Fitting a minibinder to a greasy, arginine-lined site

The site on this helix-turn-helix domain-containing protein from Vibrio poses a mixed chemical problem. Its helical surface is rich in isoleucine, leucine and aromatic side chains, with positively charged arginines among and beside them. A binder has to cover the nonpolar surface without leaving those charges short of water or a partner. Every structure and outcome here is computed, with a prediction model's score standing in for an experiment.

Target sequence: MQFDGILISSSDEPVILIKDKNIEYKLSSPERLILLCLLENENELMTYEYLMQVGWGVSSSSAKASLSVSVCNLRRYLKYSNFRIVTVRKEGYLLSHVGMQYGLIRRLIKRIISRFSQLIYK

Starting binder: SPEEELATIDEAYALIAQTESLLDEAQALKDAGLQGSAKFKRTFNRAMRKFRKLMRTRRKLLAMQ

Co-folded model of the target and the binder:
Amino acid sequence: MQFDGILISSSDEPVILIKDKNIEYKLSSPERLILLCLLENENELMTYEYLMQVGWGVSSSSAKASLSVSVCNLRRYLKYSNFRIVTVRKEGYLLSHVGMQYGLIRRLIKRIISRFSQLIYK
Amino acid sequence: SPEEELATIDEAYALIAQTESLLDEAQALKDAGLQGSAKFKRTFNRAMRKFRKLMRTRRKLLAMQ
Repeated sequence: MQFDGILISSSDEPVILIKDKNIEYKLSSPERLILLCLLENENELMTYEYLMQVGWGVSSSSAKASLSVSVCNLRRYLKYSNFRIVTVRKEGYLLSHVGMQYGLIRRLIKRIISRFSQLIYK
Repeated sequence: SPEEELATIDEAYALIAQTESLLDEAQALKDAGLQGSAKFKRTFNRAMRKFRKLMRTRRKLLAMQ
């Protein structure tokens, strides 16, 4: 599977290759499934529950902890790529290309401004 | 440079997460009736400091565009 400057190998011994840097990381089976899900649904919010099902076939507190660890690892692997995994608090994750990050950051800042206003109000 | 742009984007997301975490804490204190407490004031001020840094980071990012 190939996505703008990255290659994700088959399921036998899965790896992610960052082509511009010639950097390769070994992927666990859940990491590969979650990463492909996020890449194939670029800019779409994937809920915590949905991603737990994708990675482990169950939704549990143990699966949620494993999801958090997996996303942390995937962020590290994507550091030199044009993709970033964005946390949408209390909802889930999405993966976005660098070209879309300016708009996403602007929207998240607007949410923060609203939250400050709500704390002061009343 | 593309590398500086990506690092600045990463910094912005880290600051967003940190600011939102402090806002969650401040909201919990307000919900508990403690908006007048010293802890609420400290937490709110920390959130505001993180937010000001986030806004500087955004300005830096926009200048790279």

The binder is a 65-residue chain with two helices. Each candidate carries two mutations and is compared with the parent sequence, the best design up to that point. Mutations always refer to the binder.

What do Leu54Ser and Gln65Ser do at the far end of the chain?

Result: Predicted binding is about unchanged, and the parent sequence stays. Leu54, in helix 2, rests against target Ile109, which the small serine only grazes. At the tail, Ser65 meets target Tyr102 as the glutamine did. The binder's Ala12 and Arg58 pick up target Ile105, which may offset the loss.

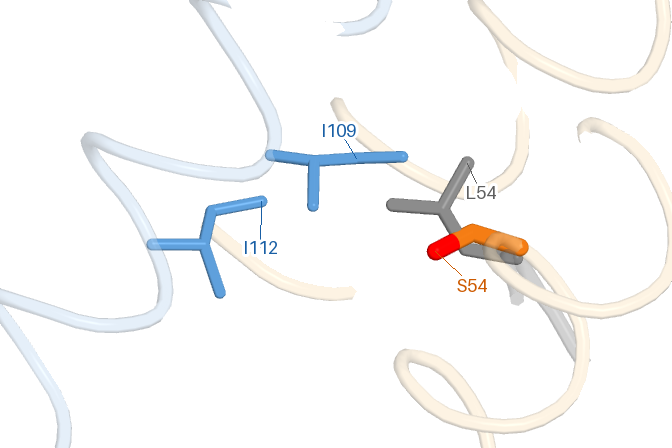
Leu54Ser beside target Ile109 and Ile112, with the old side chain gray, the new one orange and target residues blue. The close-ups each come from a single predicted structure, whose polar contacts are dashed; only those that persist from model to model count as bonds in the text.

How do Ile9Leu and Leu23Tyr fare in helix 1?

Result: The pair is predicted to weaken binding sharply and is dropped. In the parent, Ile9 lies against target Gln101, and Leu23 against target Arg115 and Phe116. The candidate has no reliable placement, so there are no new contacts to read. A large, polar-tipped ring may fit poorly at 23, but either mutation could be responsible.

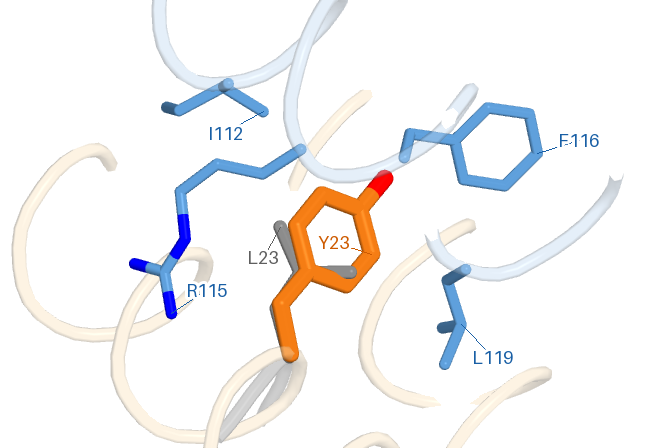
Leu23Tyr with target Ile112, Arg115, Phe116 and Leu119.

What follows from Tyr13Asn and Lys30Met?

Result: This candidate is far inferior by the score and is discarded. In helix 1, Tyr13 covers target Val86, Ile105 and Leu108 and hydrogen-bonds to target Gln101. Lys30, further along, bonds to the target backbone at Gln118, Leu119 and Tyr121. Asparagine offers much less surface than tyrosine, and methionine cannot donate lysine's hydrogen bonds. Either loss might explain why the model cannot dock the binder with confidence.

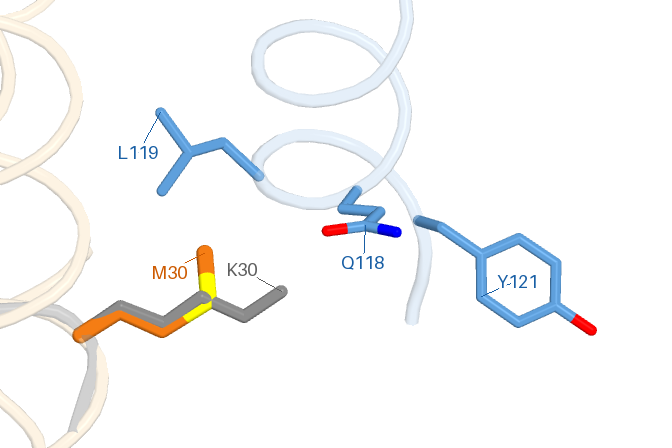
Lys30Met near target Gln118, Leu119 and Tyr121, with the variant laid onto the earlier design's pose.

How does helix 2 respond to Phe44Leu and Leu62Thr?

Result: The score is much the same, so the parent is kept. Phe44 reaches target Phe116, Leu119 and Ile120, whereas leucine retains only Phe116. Thr62 keeps just a trace of leucine's contact with target Tyr102. The binder's Leu23 now reaches target Leu119, perhaps covering for the missing ring.

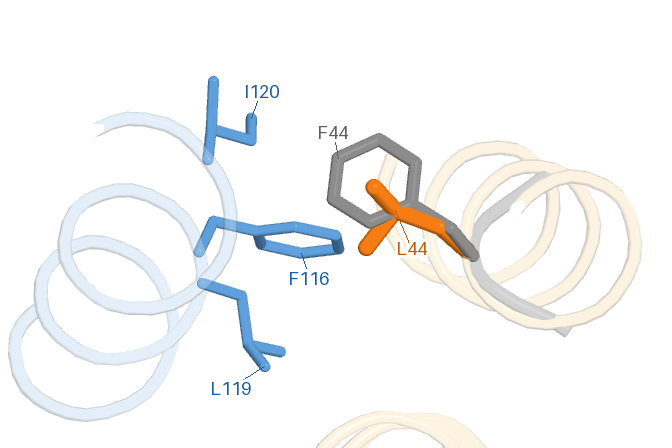
Phe44Leu with target Phe116, Leu119 and Ile120.

What happens with Tyr13Phe and Lys30Glu?

Result: They are predicted to impair binding severely, and neither is kept. Phenylalanine preserves the ring at 13 but lacks the hydroxyl for bonding to target Gln101. Glutamate puts a negative charge where lysine met the target's backbone, whose carbonyl oxygens would favor a donor. No dependable pose emerges, and the two effects cannot be separated.

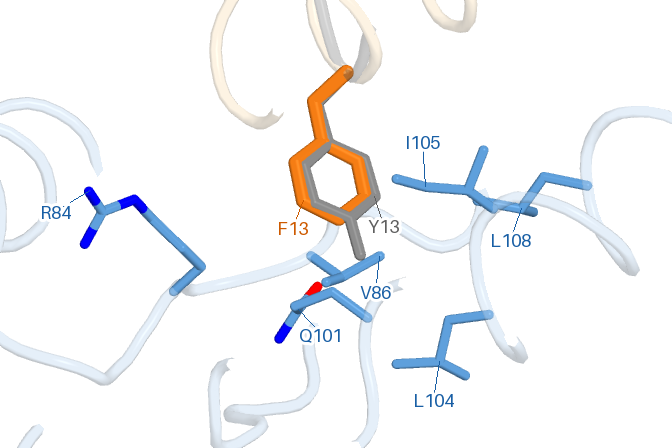
Tyr13Phe among target Val86, Gln101, Ile105 and Leu108, with the variant laid onto the earlier design's pose.

What is the effect of the adjacent mutations Ile9Lys and Asp10Glu?

Result: Predicted binding is much weaker, and the parent stands. Ile9 leans on target Gln101, and Asp10 forms a salt bridge with Arg84 on a target strand. The mutated binder adopts a different pose, in which neither new residue holds a lasting target contact. A charge in place of a nonpolar side chain may be the cause, though the longer acid could also contribute.

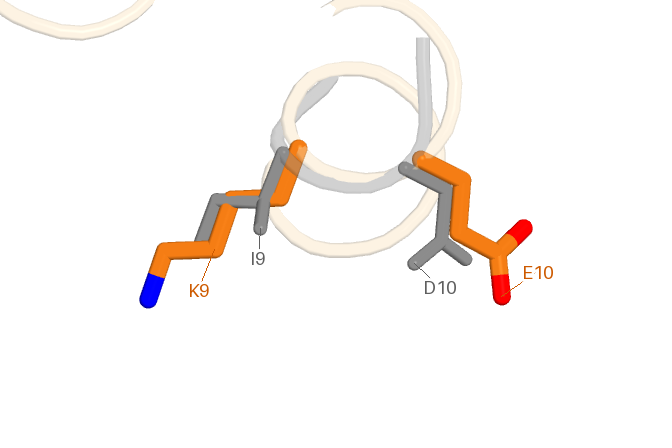
Ile9Lys and Asp10Glu, with the old binder laid onto the new pose and no target residue near enough to draw.

Where do Thr19Ile and Leu62Phe leave the design?

Result: They leave it roughly level by the score and are not adopted. Ile19, in helix 1, touches the same target Ile112 and Phe116 as threonine. Phe62 keeps target Tyr102 and adds target Arg106, while the binder's Asp10 loses its packing against target Arg84. Extra nonpolar bulk at these two positions appears to buy little.

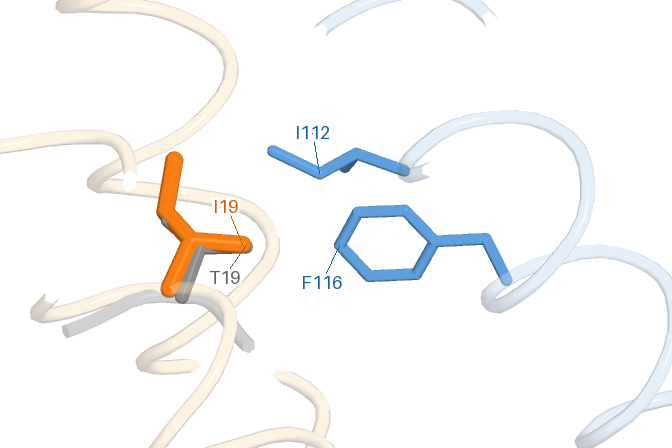
Thr19Ile beside target Ile112 and Phe116.

What about Glu5Lys and Lys30Ser, at opposite ends of helix 1?

Result: A large loss of binding is predicted, with no trustworthy pose, so the parent remains. Glu5 hydrogen-bonds to target Tyr102, and lysine cannot accept that bond. Serine is probably too short to reach the target backbone as Lys30 does. Lys30 is the common factor in this and two earlier collapses, which suggests it matters, although it never changes alone.

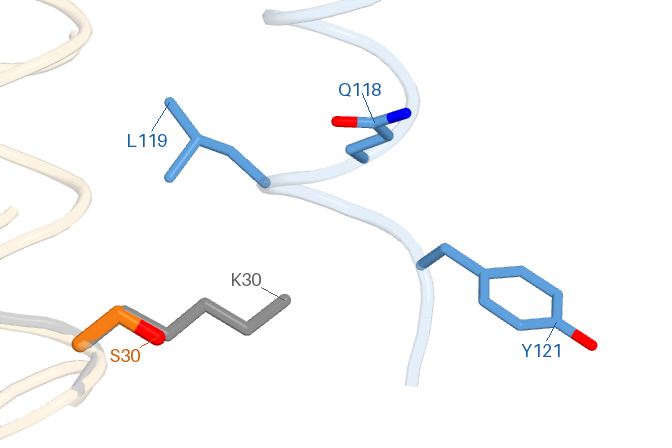
Lys30Ser near target Gln118, Leu119 and Tyr121, with the variant laid onto the earlier design's pose.

How do Ala12Leu and Gln27Asp play out along helix 1?

Result: Predicted binding hardly moves, and both are set aside. Leu12 settles against target Ile105, which alanine only brushed. Asp27 trades glutamine's contact with target Leu119 for a salt bridge to target Arg115. Meanwhile the binder's Lys30 loses its backbone bonds to target Leu119 and Tyr121, so gains and losses may cancel.

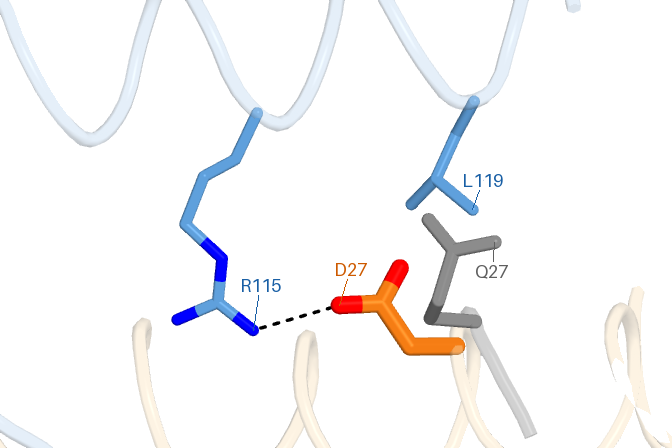
Gln27Asp with target Arg115 and Leu119.

What do Ile16Phe and Phe51Glu do in the middle of the two helices?

Result: The pair is predicted to weaken binding and is not carried forward. Phe16 keeps isoleucine's contacts with target Leu108 and Ile112 and adds target Arg111. Phe51 spans target Ile109, Ile112, Ile113 and Phe116, but glutamate gives up Ile109 and Ile113. Placing a charge against this oily patch is a plausible cost, though the larger ring at 16 may share the blame.

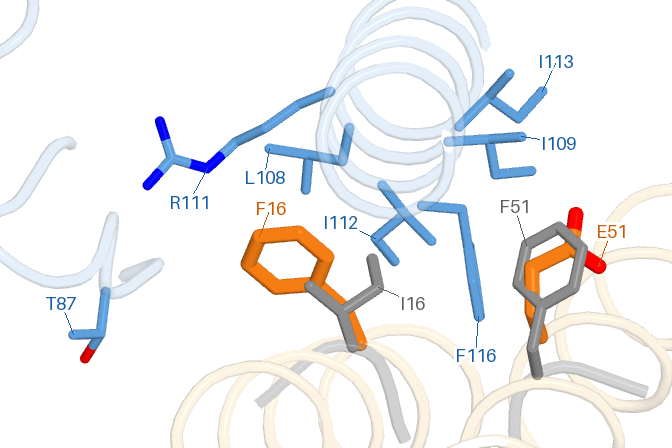
Phe51Glu and Ile16Phe with target Leu108, Ile109, Arg111, Ile112, Ile113 and Phe116.

What comes of Glu3Gly and Phe40His?

Result: The candidate scores about level with the parent, which is retained. Glycine removes the salt bridge from the start of helix 1 to target Lys21. In helix 2, His40 only skims target Leu119, where phenylalanine made full contact. Both interactions lie at the margins of the interface and seem dispensable.

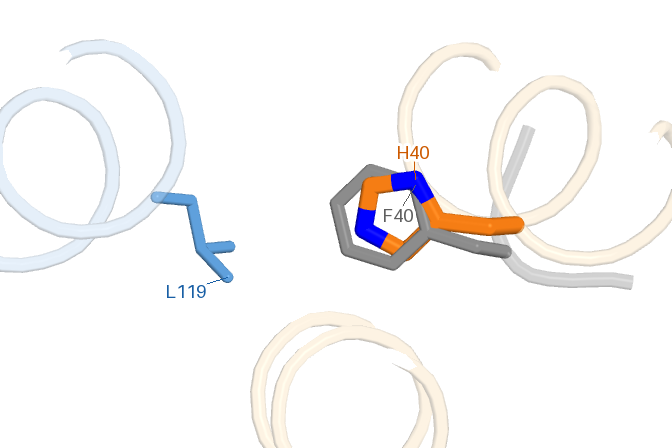
Phe40His beside target Leu119.

How do Pro2Arg and Glu20Asp affect the complex?

Result: They are predicted to strengthen binding, and this candidate becomes the parent sequence. Pro2 has no stable target contact, while Arg2 hydrogen-bonds to Asn82 in a target loop. Asp20 keeps glutamate's contact with target Arg89 and its salt bridge to target Arg115, and adds a hydrogen bond to Arg115 involving the backbone. Its packing on target Ile112 is absent in this model. The gain could come from the new bond at the tip, the shorter acid or both.

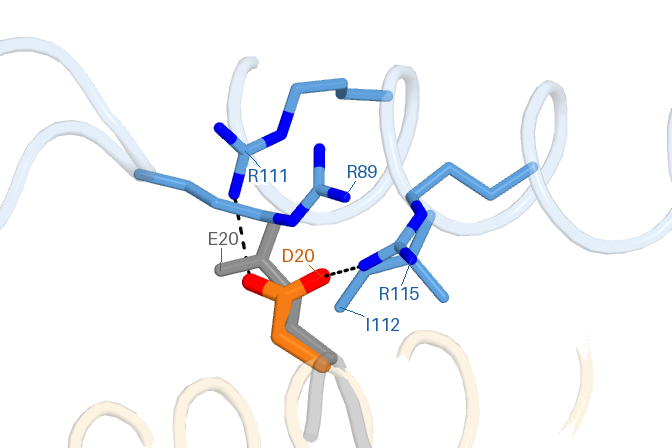
Glu20Asp with target Arg89, Arg111, Ile112 and Arg115.

What happens when Tyr13His and Ile16Leu arrive a helical turn apart?

Result: The candidate is far superior by the score and takes over as parent. His13 keeps the hydrogen bond to target Gln101 and the contact with target Val86, but lets go of target Ile105 and Leu108. Leu16 holds target Leu108 and Ile112 and adds target Ile109. Nearby, the binder's Glu5, Leu6 and Ile9 gain contacts with target Val98, Arg84 and Ile105, respectively. A smaller ring that still hydrogen-bonds, together with a differently branched neighbor, may let helix 1 seat more snugly. Neither mutation can be credited alone.

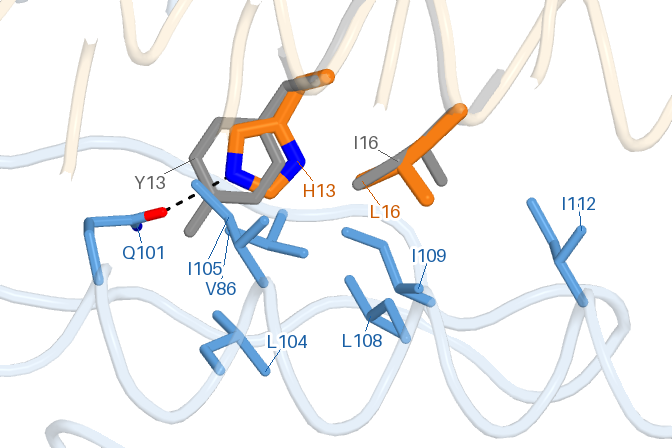
Tyr13His and Ile16Leu with target Val86, Gln101, Ile105, Leu108, Ile109 and Ile112.

What do Leu23Phe and Gln65Met make of this parent?

Result: They are predicted to impair binding, so both are dropped. Phe23 keeps target Phe116 and exchanges target Arg115 for Ile112 and Leu119. Met65 stays on target Tyr102. Elsewhere, the binder's Thr19 and Ala47 lose target Phe116, and its Ile9 loses target Ile105. A ring at 23 may crowd its neighbors, which would also fit the earlier tyrosine result.

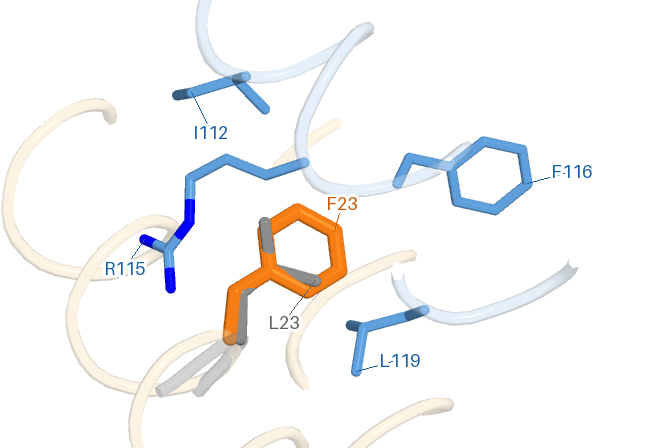
Leu23Phe with target Ile112, Arg115, Phe116 and Leu119.

How do Leu6Glu and Arg58Ser fare, one on each helix?

Result: This candidate is markedly inferior by the score, and the parent holds. Leu6 sits against target Arg84 and Val98, whereas glutamate hardly reaches Arg84 despite their opposite charges. Ser58 removes a like-charge pairing with target Arg106, but also most of arginine's packing there and on target Ile109. The binder's Glu5 loses target Val98 and its bond to target Tyr102. The lost packing apparently outweighs any electrostatic benefit.

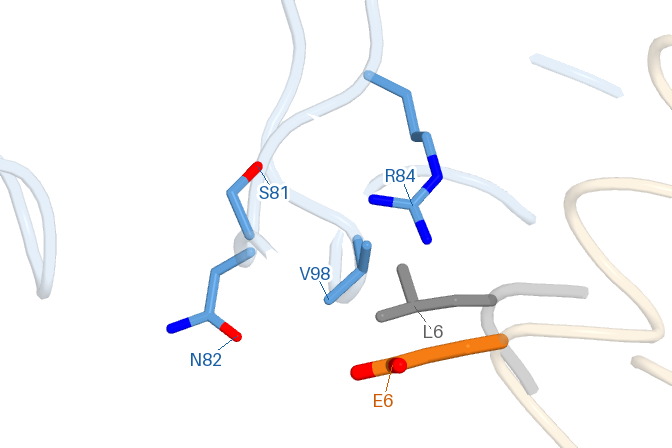
Leu6Glu with target Ser81, Asn82, Arg84 and Val98.

What is the outcome of Leu16Ile and Asp20Phe?

Result: Weaker binding is predicted, and the parent is unchanged. Ile16 keeps target Leu108 and Ile112 but swaps target Ile109 for Ile105. Phe20 lies against target Arg89 and Ile112, as aspartate does in the current parent, yet loses the salt bridge and hydrogen bond to target Arg115. The missing charge is a likely cost, though reversing the change at 16 may also count.

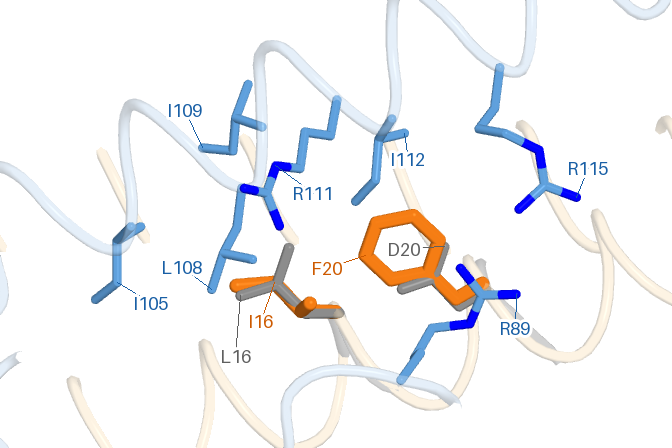
Asp20Phe and Leu16Ile with target Arg89, Ile105, Leu108, Ile109, Ile112 and Arg115.

The best design overall carries Pro2Arg, Tyr13His, Ile16Leu and Glu20Asp. It is far superior to the start by the score, and its interface is modelled with confidence.

Final binder: SREEELATIDEAHALLAQTDSLLDEAQALKDAGLQGSAKFKRTFNRAMRKFRKLMRTRRKLLAMQ

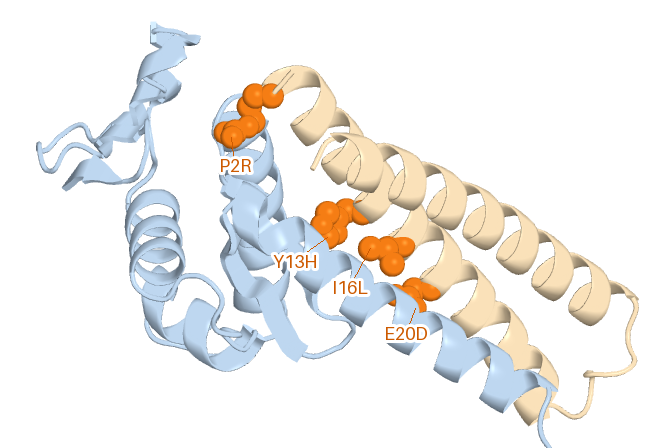
The final complex, with the target pale blue, the binder pale orange and side chains that differ from the start as orange spheres.

So what does this target want? The predictions favor nonpolar cover for its helical face: aliphatic side chains at binder positions 6, 9, 16 and 23, and phenylalanine at 51 over target Ile109, Ile112, Ile113 and Phe116. They also favor well-placed polar partners. These are histidine at 13 for target Gln101, acids at 10 and 20 for target Arg84 and Arg115, lysine at 30 for the target backbone, and possibly arginine at 2 for target Asn82. Binder positions 3, 40, 44, 54, 62 and 65 look more forgiving.

Because mutations come in pairs, the warnings are inferences. The predictions argue against charges at 6, 9 or 51, rings at 20 or 23, replacing Lys30, and shortening Arg58 merely to escape a neighboring positive charge.